Designing a nanobody against the Smg homolog of Gammaproteobacteria

Target, the Smg protein homolog: MYTVEEYRKIDTAGQGFLMFLEQINVLDATTREMVIDRVMDLDAASISLEDLKWVVLMVLFNVPGKETAYAQMEDLIFDEVDGPLH

Starting nanobody, numbered sequentially along the chain: QVQLVESGGGSVQAGGSLRLSCAASGSIRSIESVGWYRQAPGKQRELVAAIRNNGIAFYADFVKGRFTISRDNAKNTVYLQMNSLKPEDTAVYYCKAKIELRDDPGTYYSYWGQGTQVTVSS

Predicted structure:
Amino acid sequence: MYTVEEYRKIDTAGQGFLMFLEQINVLDATTREMVIDRVMDLDAASISLEDLKWVVLMVLFNVPGKETAYAQMEDLIFDEVDGPLH
Amino acid sequence: QVQLVESGGGSVQAGGSLRLSCAASGSIRSIESVGWYRQAPGKQRELVAAIRNNGIAFYADFVKGRFTISRDNAKNTVYLQMNSLKPEDTAVYYCKAKIELRDDPGTYYSYWGQGTQVTVSS
Repeated sequence: MYTVEEYRKIDTAGQGFLMFLEQINVLDATTREMVIDRVMDLDAASISLEDLKWVVLMVLFNVPGKETAYAQMEDLIFDEVDGPLH
Repeated sequence: QVQLVESGGGSVQAGGSLRLSCAASGSIRSIESVGWYRQAPGKQRELVAAIRNNGIAFYADFVKGRFTISRDNAKNTVYLQMNSLKPEDTAVYYCKAKIELRDDPGTYYSYWGQGTQVTVSS
């Protein structure tokens, strides 16, 4: 359950994204709470969905045993396409 | 065509400092984010730091305040200031950027640089 301050900083799109990541087992309850804590430590009034993706990536990188989740999250950030194929 | 070029690598003794640059060139509309990665021989690539277009920076825990990432939007360049370097920081450092092209607004593409070697001797 999010506090009022957490709801203010993580908008509806961000909250839905965290829920989605938990549904697909990229996050679990422990790592979700780590993400929220890291967001609240940022010096910003609110964060965008793209900011949140980087926070998730950094949290997963630093947790032993989350290498698969980290790789999945990195793919989501960078879309696997390295420049245009034109 | 977009190109990322890293520079500023080299050899330094432990405790020293280096400043890496990642310069982007080409038909660039905006740079959404830049990440610095490193890879030592026989090890997996690891994220070091990242900075977004809004200036918010993210750091791996092993950095522990020793590195600072910054960007100069006028020059399309991102910097990694590395202080208090340790031998375990020895690696090839790569930048990866998420870039919006002038002729394809609203779509972002990922580009890698070729890397710059950092060697820290004890």

All structures and effects on binding described here come from a prediction model, not from laboratory measurement.

Round 1. The binder changes A to S at position 50 and N to D at 54, both in CDR2, and K to L at 98 in CDR3. A50 rests on target W54, N54 hydrogen-bonds to target D51, and K98 pairs with target E50 and bonds to the backbone of I77. How does this compare with the starting design, the first incumbent? Result: Computed binding goes down sharply, and the model cannot place the variant reliably. Removing a salt bridge and putting an acid beside target D51 are both plausible causes.

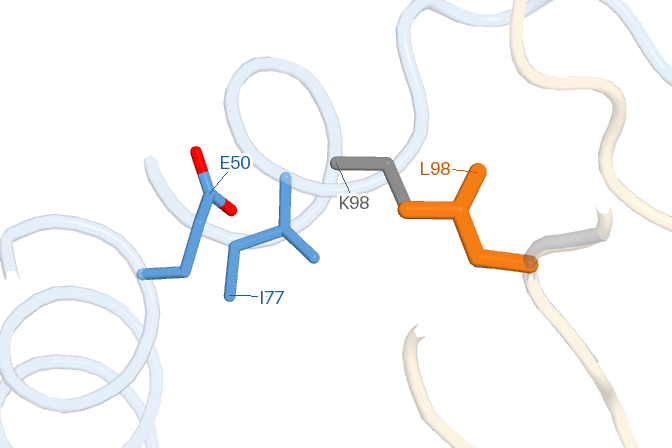
K to L at position 98 near target E50 and I77, with the old side chain gray, the new one orange and target residues blue. Here and below, any dashes link polar atoms that lie close in one sampled model; the description keeps to bonds found in a majority of the models.

Round 2. Binder F58 in CDR2 lies against target D51, W54, V55 and M58. What does F to Y at position 58 do? Result: The modelled interface improves, and this becomes the incumbent. Y58 contacts target R38, W54 and M58. The binder shifts, bringing its framework Y37 and L47 onto target F61, while its S33 leaves target W54. The added hydroxyl may suit the polar edge of this hydrophobic patch.

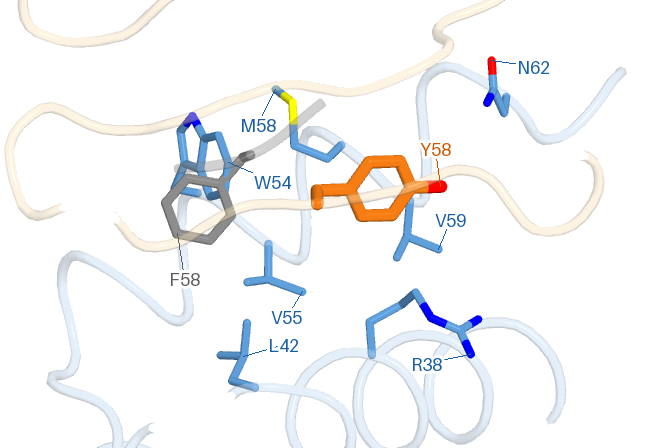
F to Y at position 58, with target R38, W54 and M58.

Round 3. Binder N54 hydrogen-bonds to target D51. What follows from N to I at position 54? Result: The variant is much less likely to bind, by the model, which finds no dependable pose. Isoleucine cannot make that side-chain bond, and its branched shape may fit this turn poorly.

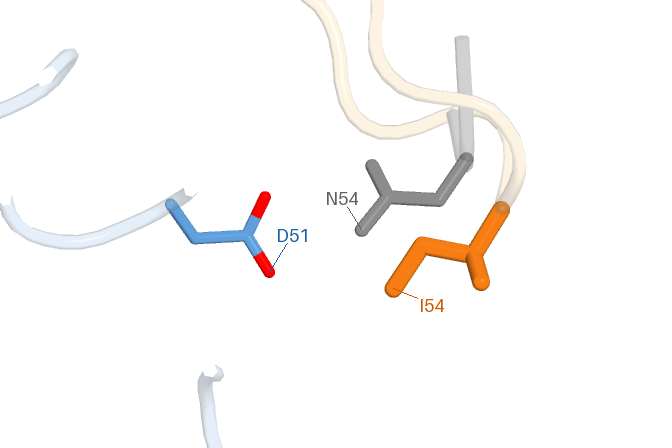
N to I at position 54, beside target D51.

Round 4. Binder A50 sits against target W54. How does A to V at position 50 fare? Result: The calculation strongly disfavors it and yields no trustworthy complex. Valine is chemically suited to a tryptophan ring, so the trouble may be crowding in this incumbent, where the bulky binder Y58 shares that ring.

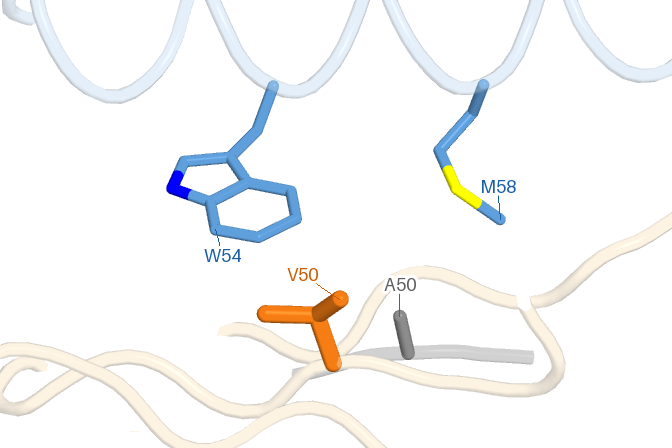
A to V at position 50, with target W54 and M58.

Round 5. The changes are Y to I at position 58 and, in CDR3, K to Y at 96 and Y to G at 109. Binder Y58 contacts target R38, W54 and M58, K96 grazes target Y70 and E80, and Y109 lies on target V81 and G83. What is their joint effect? Result: They are expected to reduce affinity greatly, and the binder's placement becomes uncertain. No single change can be blamed.

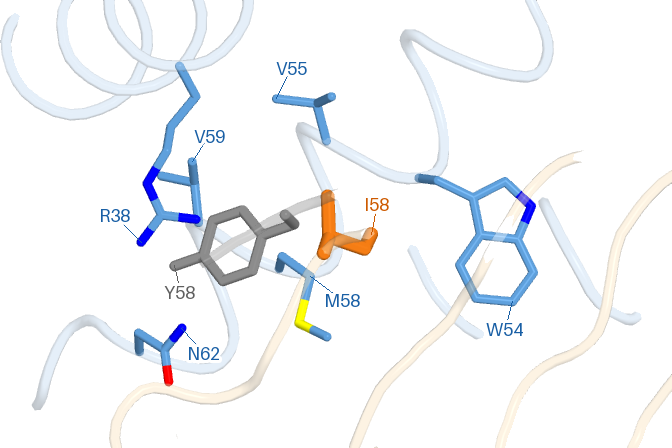
Y to I at position 58, with target R38, W54 and M58.

Round 6. This round combines A to V at position 50, Y to I at 58 and Y to D at 109. Binder A50 touches target W54, Y58 meets target R38, W54 and M58, and Y109 covers target V81 and G83. Which way does the prediction move? Result: Computed binding goes up, and the new incumbent keeps all three. In a shifted pose, V50 rests on target W54, I58 meets target W54, V55 and M58, and D109 has no lasting partner. Binder S33 now hydrogen-bonds to target W54. Valine fared badly alone in round 4, so context matters: the smaller residue at 58 may make room for it, though position 109 could also contribute.

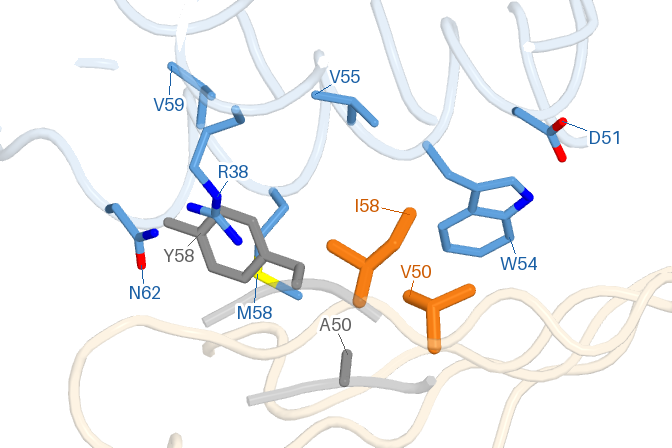
Y to I at position 58 and A to V at 50, with target W54, V55 and M58.

Round 7. Binder R52 in CDR2 lies along target E50, D51 and W54, forming a salt bridge with D51. Binder D109 is free, and S110 touches target F78. What comes of R to V at position 52, D to I at 109 and S to K at 110? Result: The modelled interface deteriorates badly, leaving no credible pose. Valine has neither arginine's charge nor its reach, a likely but unisolated cause.

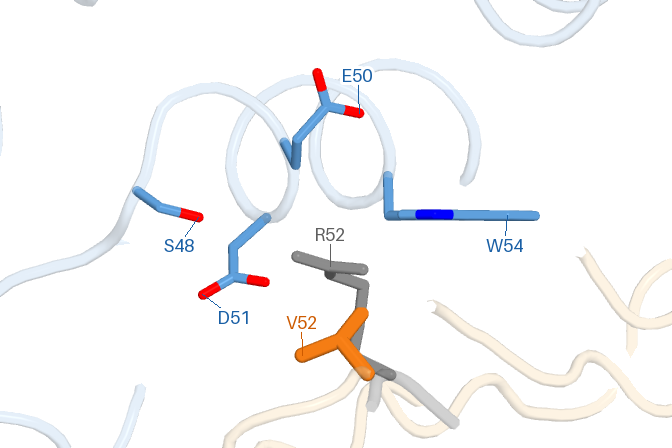
R to V at position 52, with target E50, D51 and W54.

Round 8. The binder takes S to G at position 33 in CDR1, V to Y at 50 and D to F at 109. S33 and V50 both touch target W54, S33 with a hydrogen bond, while D109 has no partner. How does the model respond? Result: It strongly disfavors the set and cannot settle on a complex. Glycine gives up the side-chain bond, and tyrosine may be too large beside target W54.

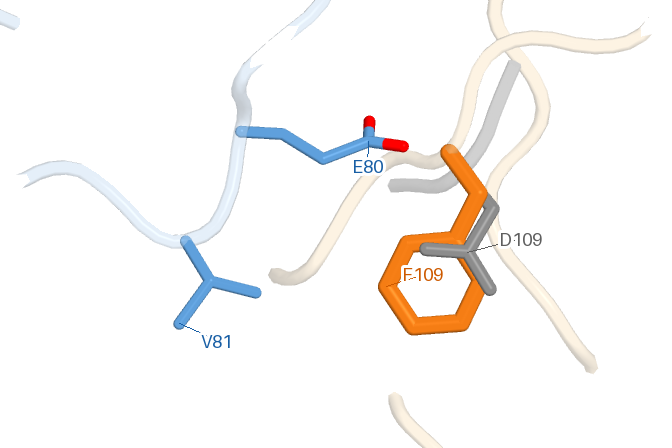
D to F at position 109, with target E80 and V81.

Round 9. Binder V50 touches target W54, R52 pairs with target D51, and K98 pairs with target E50 while contacting I77 and F78. What happens with V to S at position 50, R to K at 52 and K to R at 98? Result: Predicted affinity falls steeply, with no reliable pose. Both positive charges survive, so charge alone appears insufficient. Side-chain shape or the lost hydrophobic contact at 50 may matter.

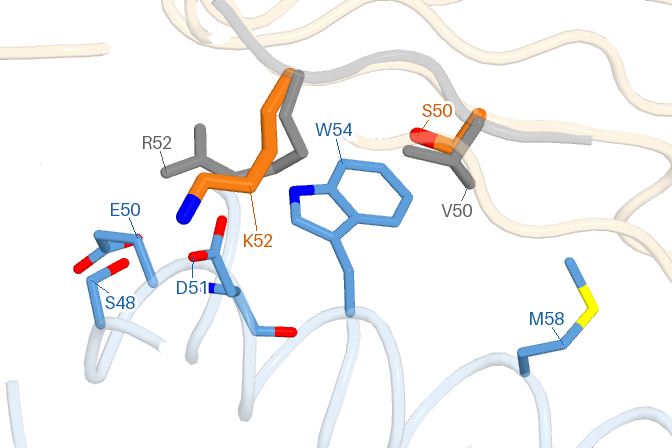
R to K at position 52 and V to S at 50, with target E50, D51 and W54.

Round 10. The changes are R to H at position 52, Y to V at 59 in CDR2 and Y to F at 108 in CDR3. Binder R52 pairs with target D51, the Y59 backbone bonds to target R38, and Y108 makes no regular contact. Where does this leave the design? Result: It is far less likely to bind, by the model, and its position is unresolved. Histidine, shorter and mostly neutral, is probably a poor substitute in the salt bridge.

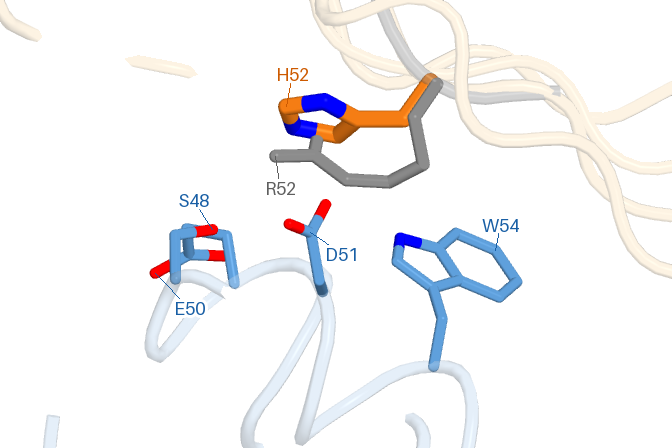
R to H at position 52, with target E50, D51 and W54.

Round 11. Binder I58 contacts target W54, V55 and M58, Y108 is free, and S110 touches target F78. What do I to L at position 58, Y to R at 108 and S to D at 110 produce? Result: Computed binding goes down a long way. L58 keeps those partners and adds target L42, but neither R108 nor D110 holds on to the target. The pose shifts, and binder S33 and Q44 lose hydrogen bonds to target W54 and Y70. Losing the contact at 110 may contribute.

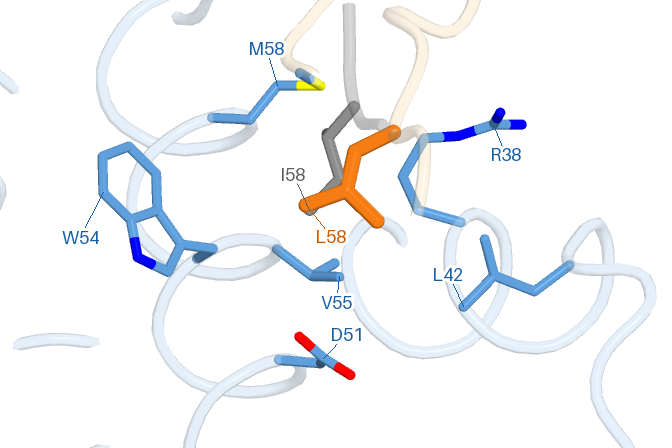
I to L at position 58, with target L42, W54, V55 and M58.

Round 12. The binder changes I to F at position 58, T to V at 107 in CDR3 and D to Y at 109. I58 lies on target W54, V55 and M58, and the other two have no regular partners. What is the verdict? Result: The set is expected to reduce affinity substantially. F58 adds target L42 and D51, Y109 covers target V81 through P84, and V107 stays free. However, hydrogen bonds from binder S33, Q44 and Y59 disappear. Phenylalanine may crowd the surface it shares with V50; broader contact is not necessarily a better fit.

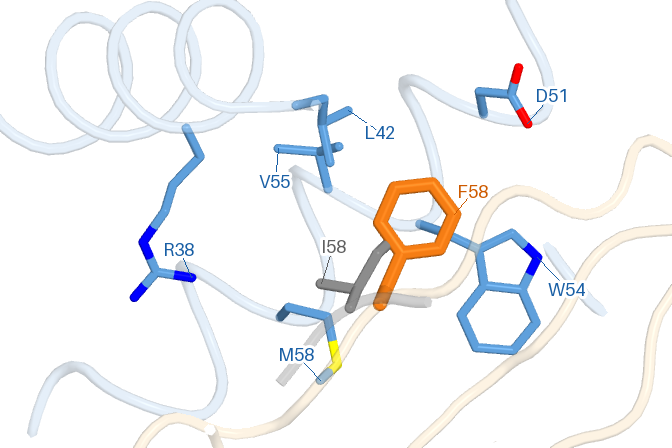
I to F at position 58, with target L42, D51, W54 and M58.

Round 13. Binder G35 in CDR1 just reaches target W54, N54 bonds to target D51, and the Y59 backbone bonds to target R38. How do G to L at position 35, N to Y at 54 and Y to H at 59 fare? Result: The modelled interface deteriorates markedly. L35 meets target W54 and F78, Y54 has no steady partner, and H59 keeps the backbone bond. Binder L47 leaves target W54 and S33 loses its bond there, suggesting that leucine intrudes on the space around the ring.

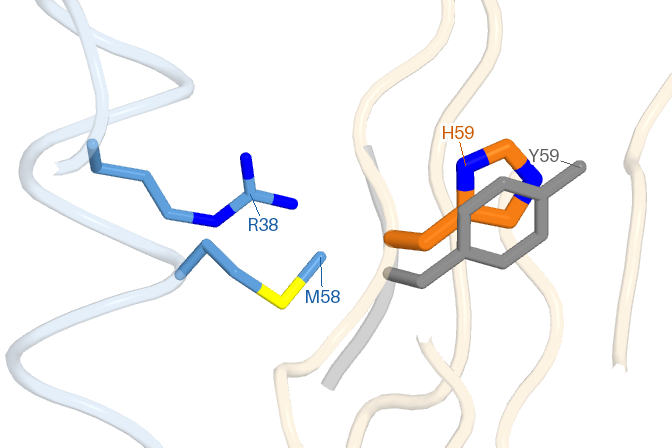
Y to H at position 59, with target R38 and M58.

Round 14. Binder D103 in CDR3 makes no consistent target contact. What does D to G at position 103 do? Result: Computed binding is essentially unchanged, and the incumbent stays. Glycine is likewise unengaged, as fits a position away from the interface.

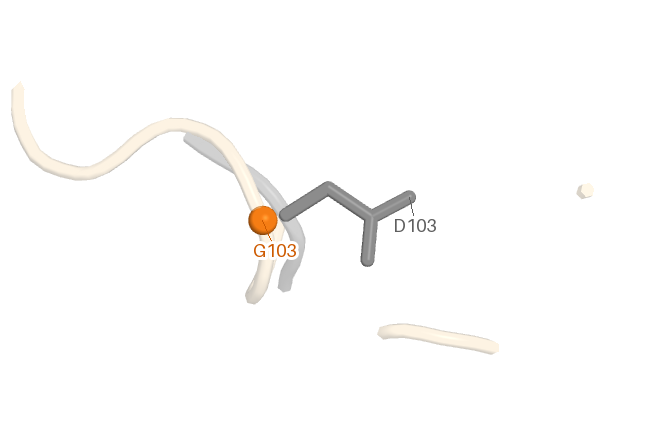
D to G at position 103, with no target residue near enough to draw.

Round 15. The changes are E to D at position 32 in CDR1, G to Y at 35 and R to K at 52. Binder E32 sits near the like-charged target E50, G35 skims target W54, and R52 pairs with target D51. What does the calculation make of them? Result: It heavily disfavors them, giving no convincing pose. Aspartate retains the like charge, while bulk at 35 and the loss of arginine are both plausible liabilities.

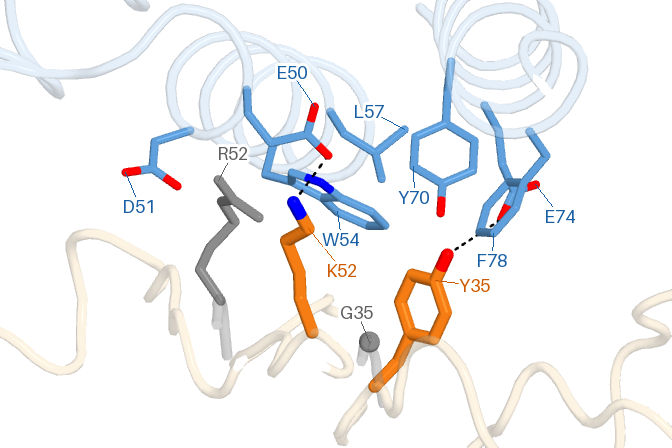
R to K at position 52 and G to Y at 35, with target D51, W54 and F78.

Round 16. Binder S33 bonds to target W54, I58 lies on target W54, V55 and M58, and Y108 is free. What follows from S to D at position 33, I to V at 58 and Y to V at 108? Result: Expected affinity drops greatly, and the complex is poorly defined. An added acid near target E50 may be repelled, and valine may underfill the hydrophobic patch.

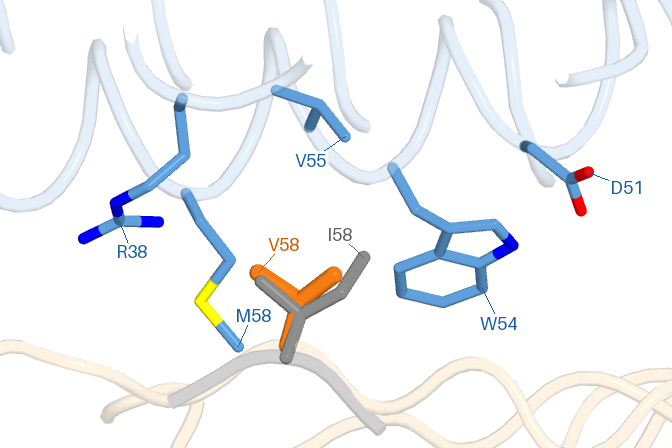
I to V at position 58, with target W54, V55 and M58.

Round 17. The binder takes R to Q at position 52, I to T at 58 and Y to F at 108. R52 pairs with target D51, I58 covers target W54, V55 and M58, and Y108 has no partner. How does this compare? Result: The model rates binding much less likely and offers no firm placement. Neutral glutamine and polar threonine probably weaken the salt-bridge site and the hydrophobic patch together.

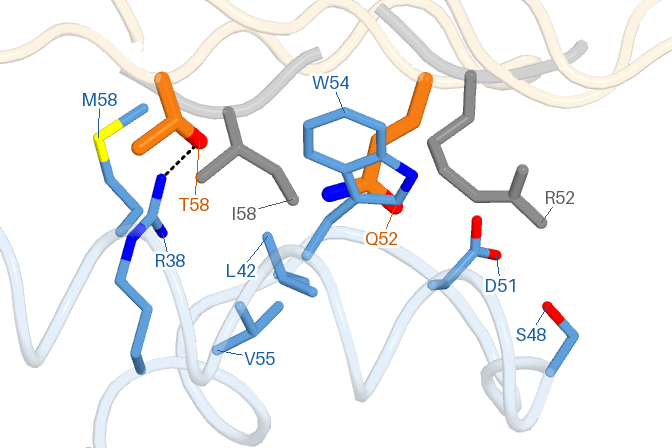
R to Q at position 52 and I to T at 58, with target D51, W54 and M58.

Round 18. The changes are N to Y at position 54, K to D at 96 and D to G at 103. Binder N54 bonds to target D51, K96 rests on target F78, and D103 is free. What is their joint effect? Result: They are expected to enhance affinity, and all three enter the incumbent. None of the new residues contacts the target steadily, so their own contacts do not explain the gain. The pose shifts: binder R45 meets target F61, and the backbones of binder L47 and I56 bond to target N62 and D51. The bond from I56 may stand in for that from N54. Since position 103 was neutral alone, 54 and 96 are the likelier contributors.

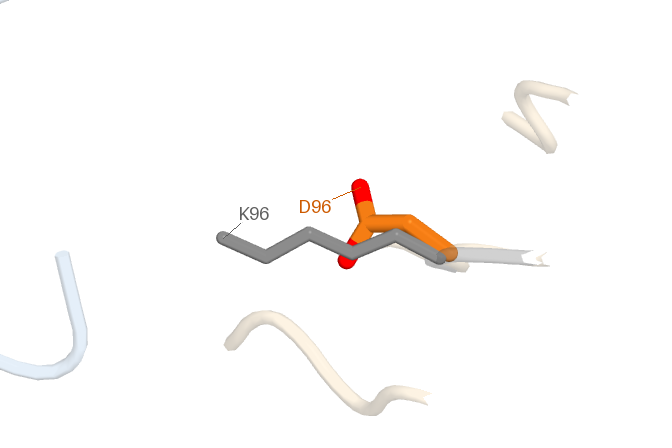
K to D at position 96, with the designs superimposed and no target residue near enough to draw.

The best design is the round 18 incumbent, which the calculation places confidently and favors by a wide margin over the start. It carries V50, Y54, I58, D96, G103 and D109.

Final sequence: QVQLVESGGGSVQAGGSLRLSCAASGSIRSIESVGWYRQAPGKQRELVAVIRNYGIAIYADFVKGRFTISRDNAKNTVYLQMNSLKPEDTAVYYCDAKIELRGDPGTYDSYWGQGTQVTVSS

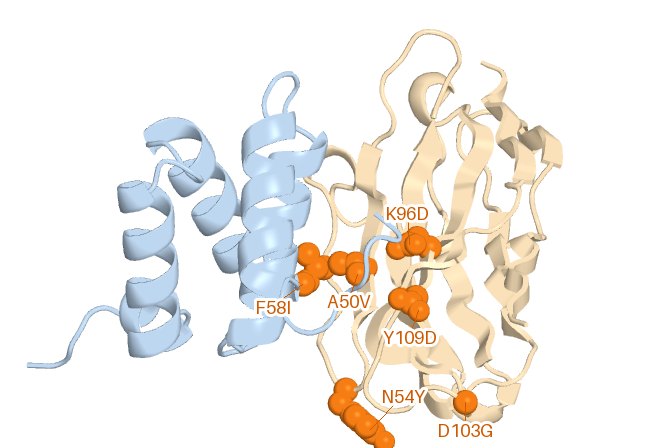
The whole final complex, target pale blue and binder pale orange, with side chains that differ from the start as orange spheres.

The predictions favor a binder that grips the target's helical face with CDR2 and the framework. Target W54, V55 and M58 suit compact hydrophobic residues, best seen with binder V50 and I58 together, and with small residues at 33 and 35. Target D51 suits arginine at binder position 52: every variant replacing it fares much worse, although each includes other changes. Binder I56 covers target L42, A44 and D51. In the framework, binder Y37, R45 and L47 supply nonpolar surface for target F61, and binder D61 supplies an acid for target R38.

CDR3 contact appears less important, since the best design does without it and even tolerates binder D109 near target D82. The calculations argue against bulky residues at binder positions 35 and 50, an acid at 33, and valine or threonine at 58, though these lessons come from combined changes. Above all, they favor choosing the side chains around target W54 as a group, because a residue disfavored in one setting can belong to the best design in another.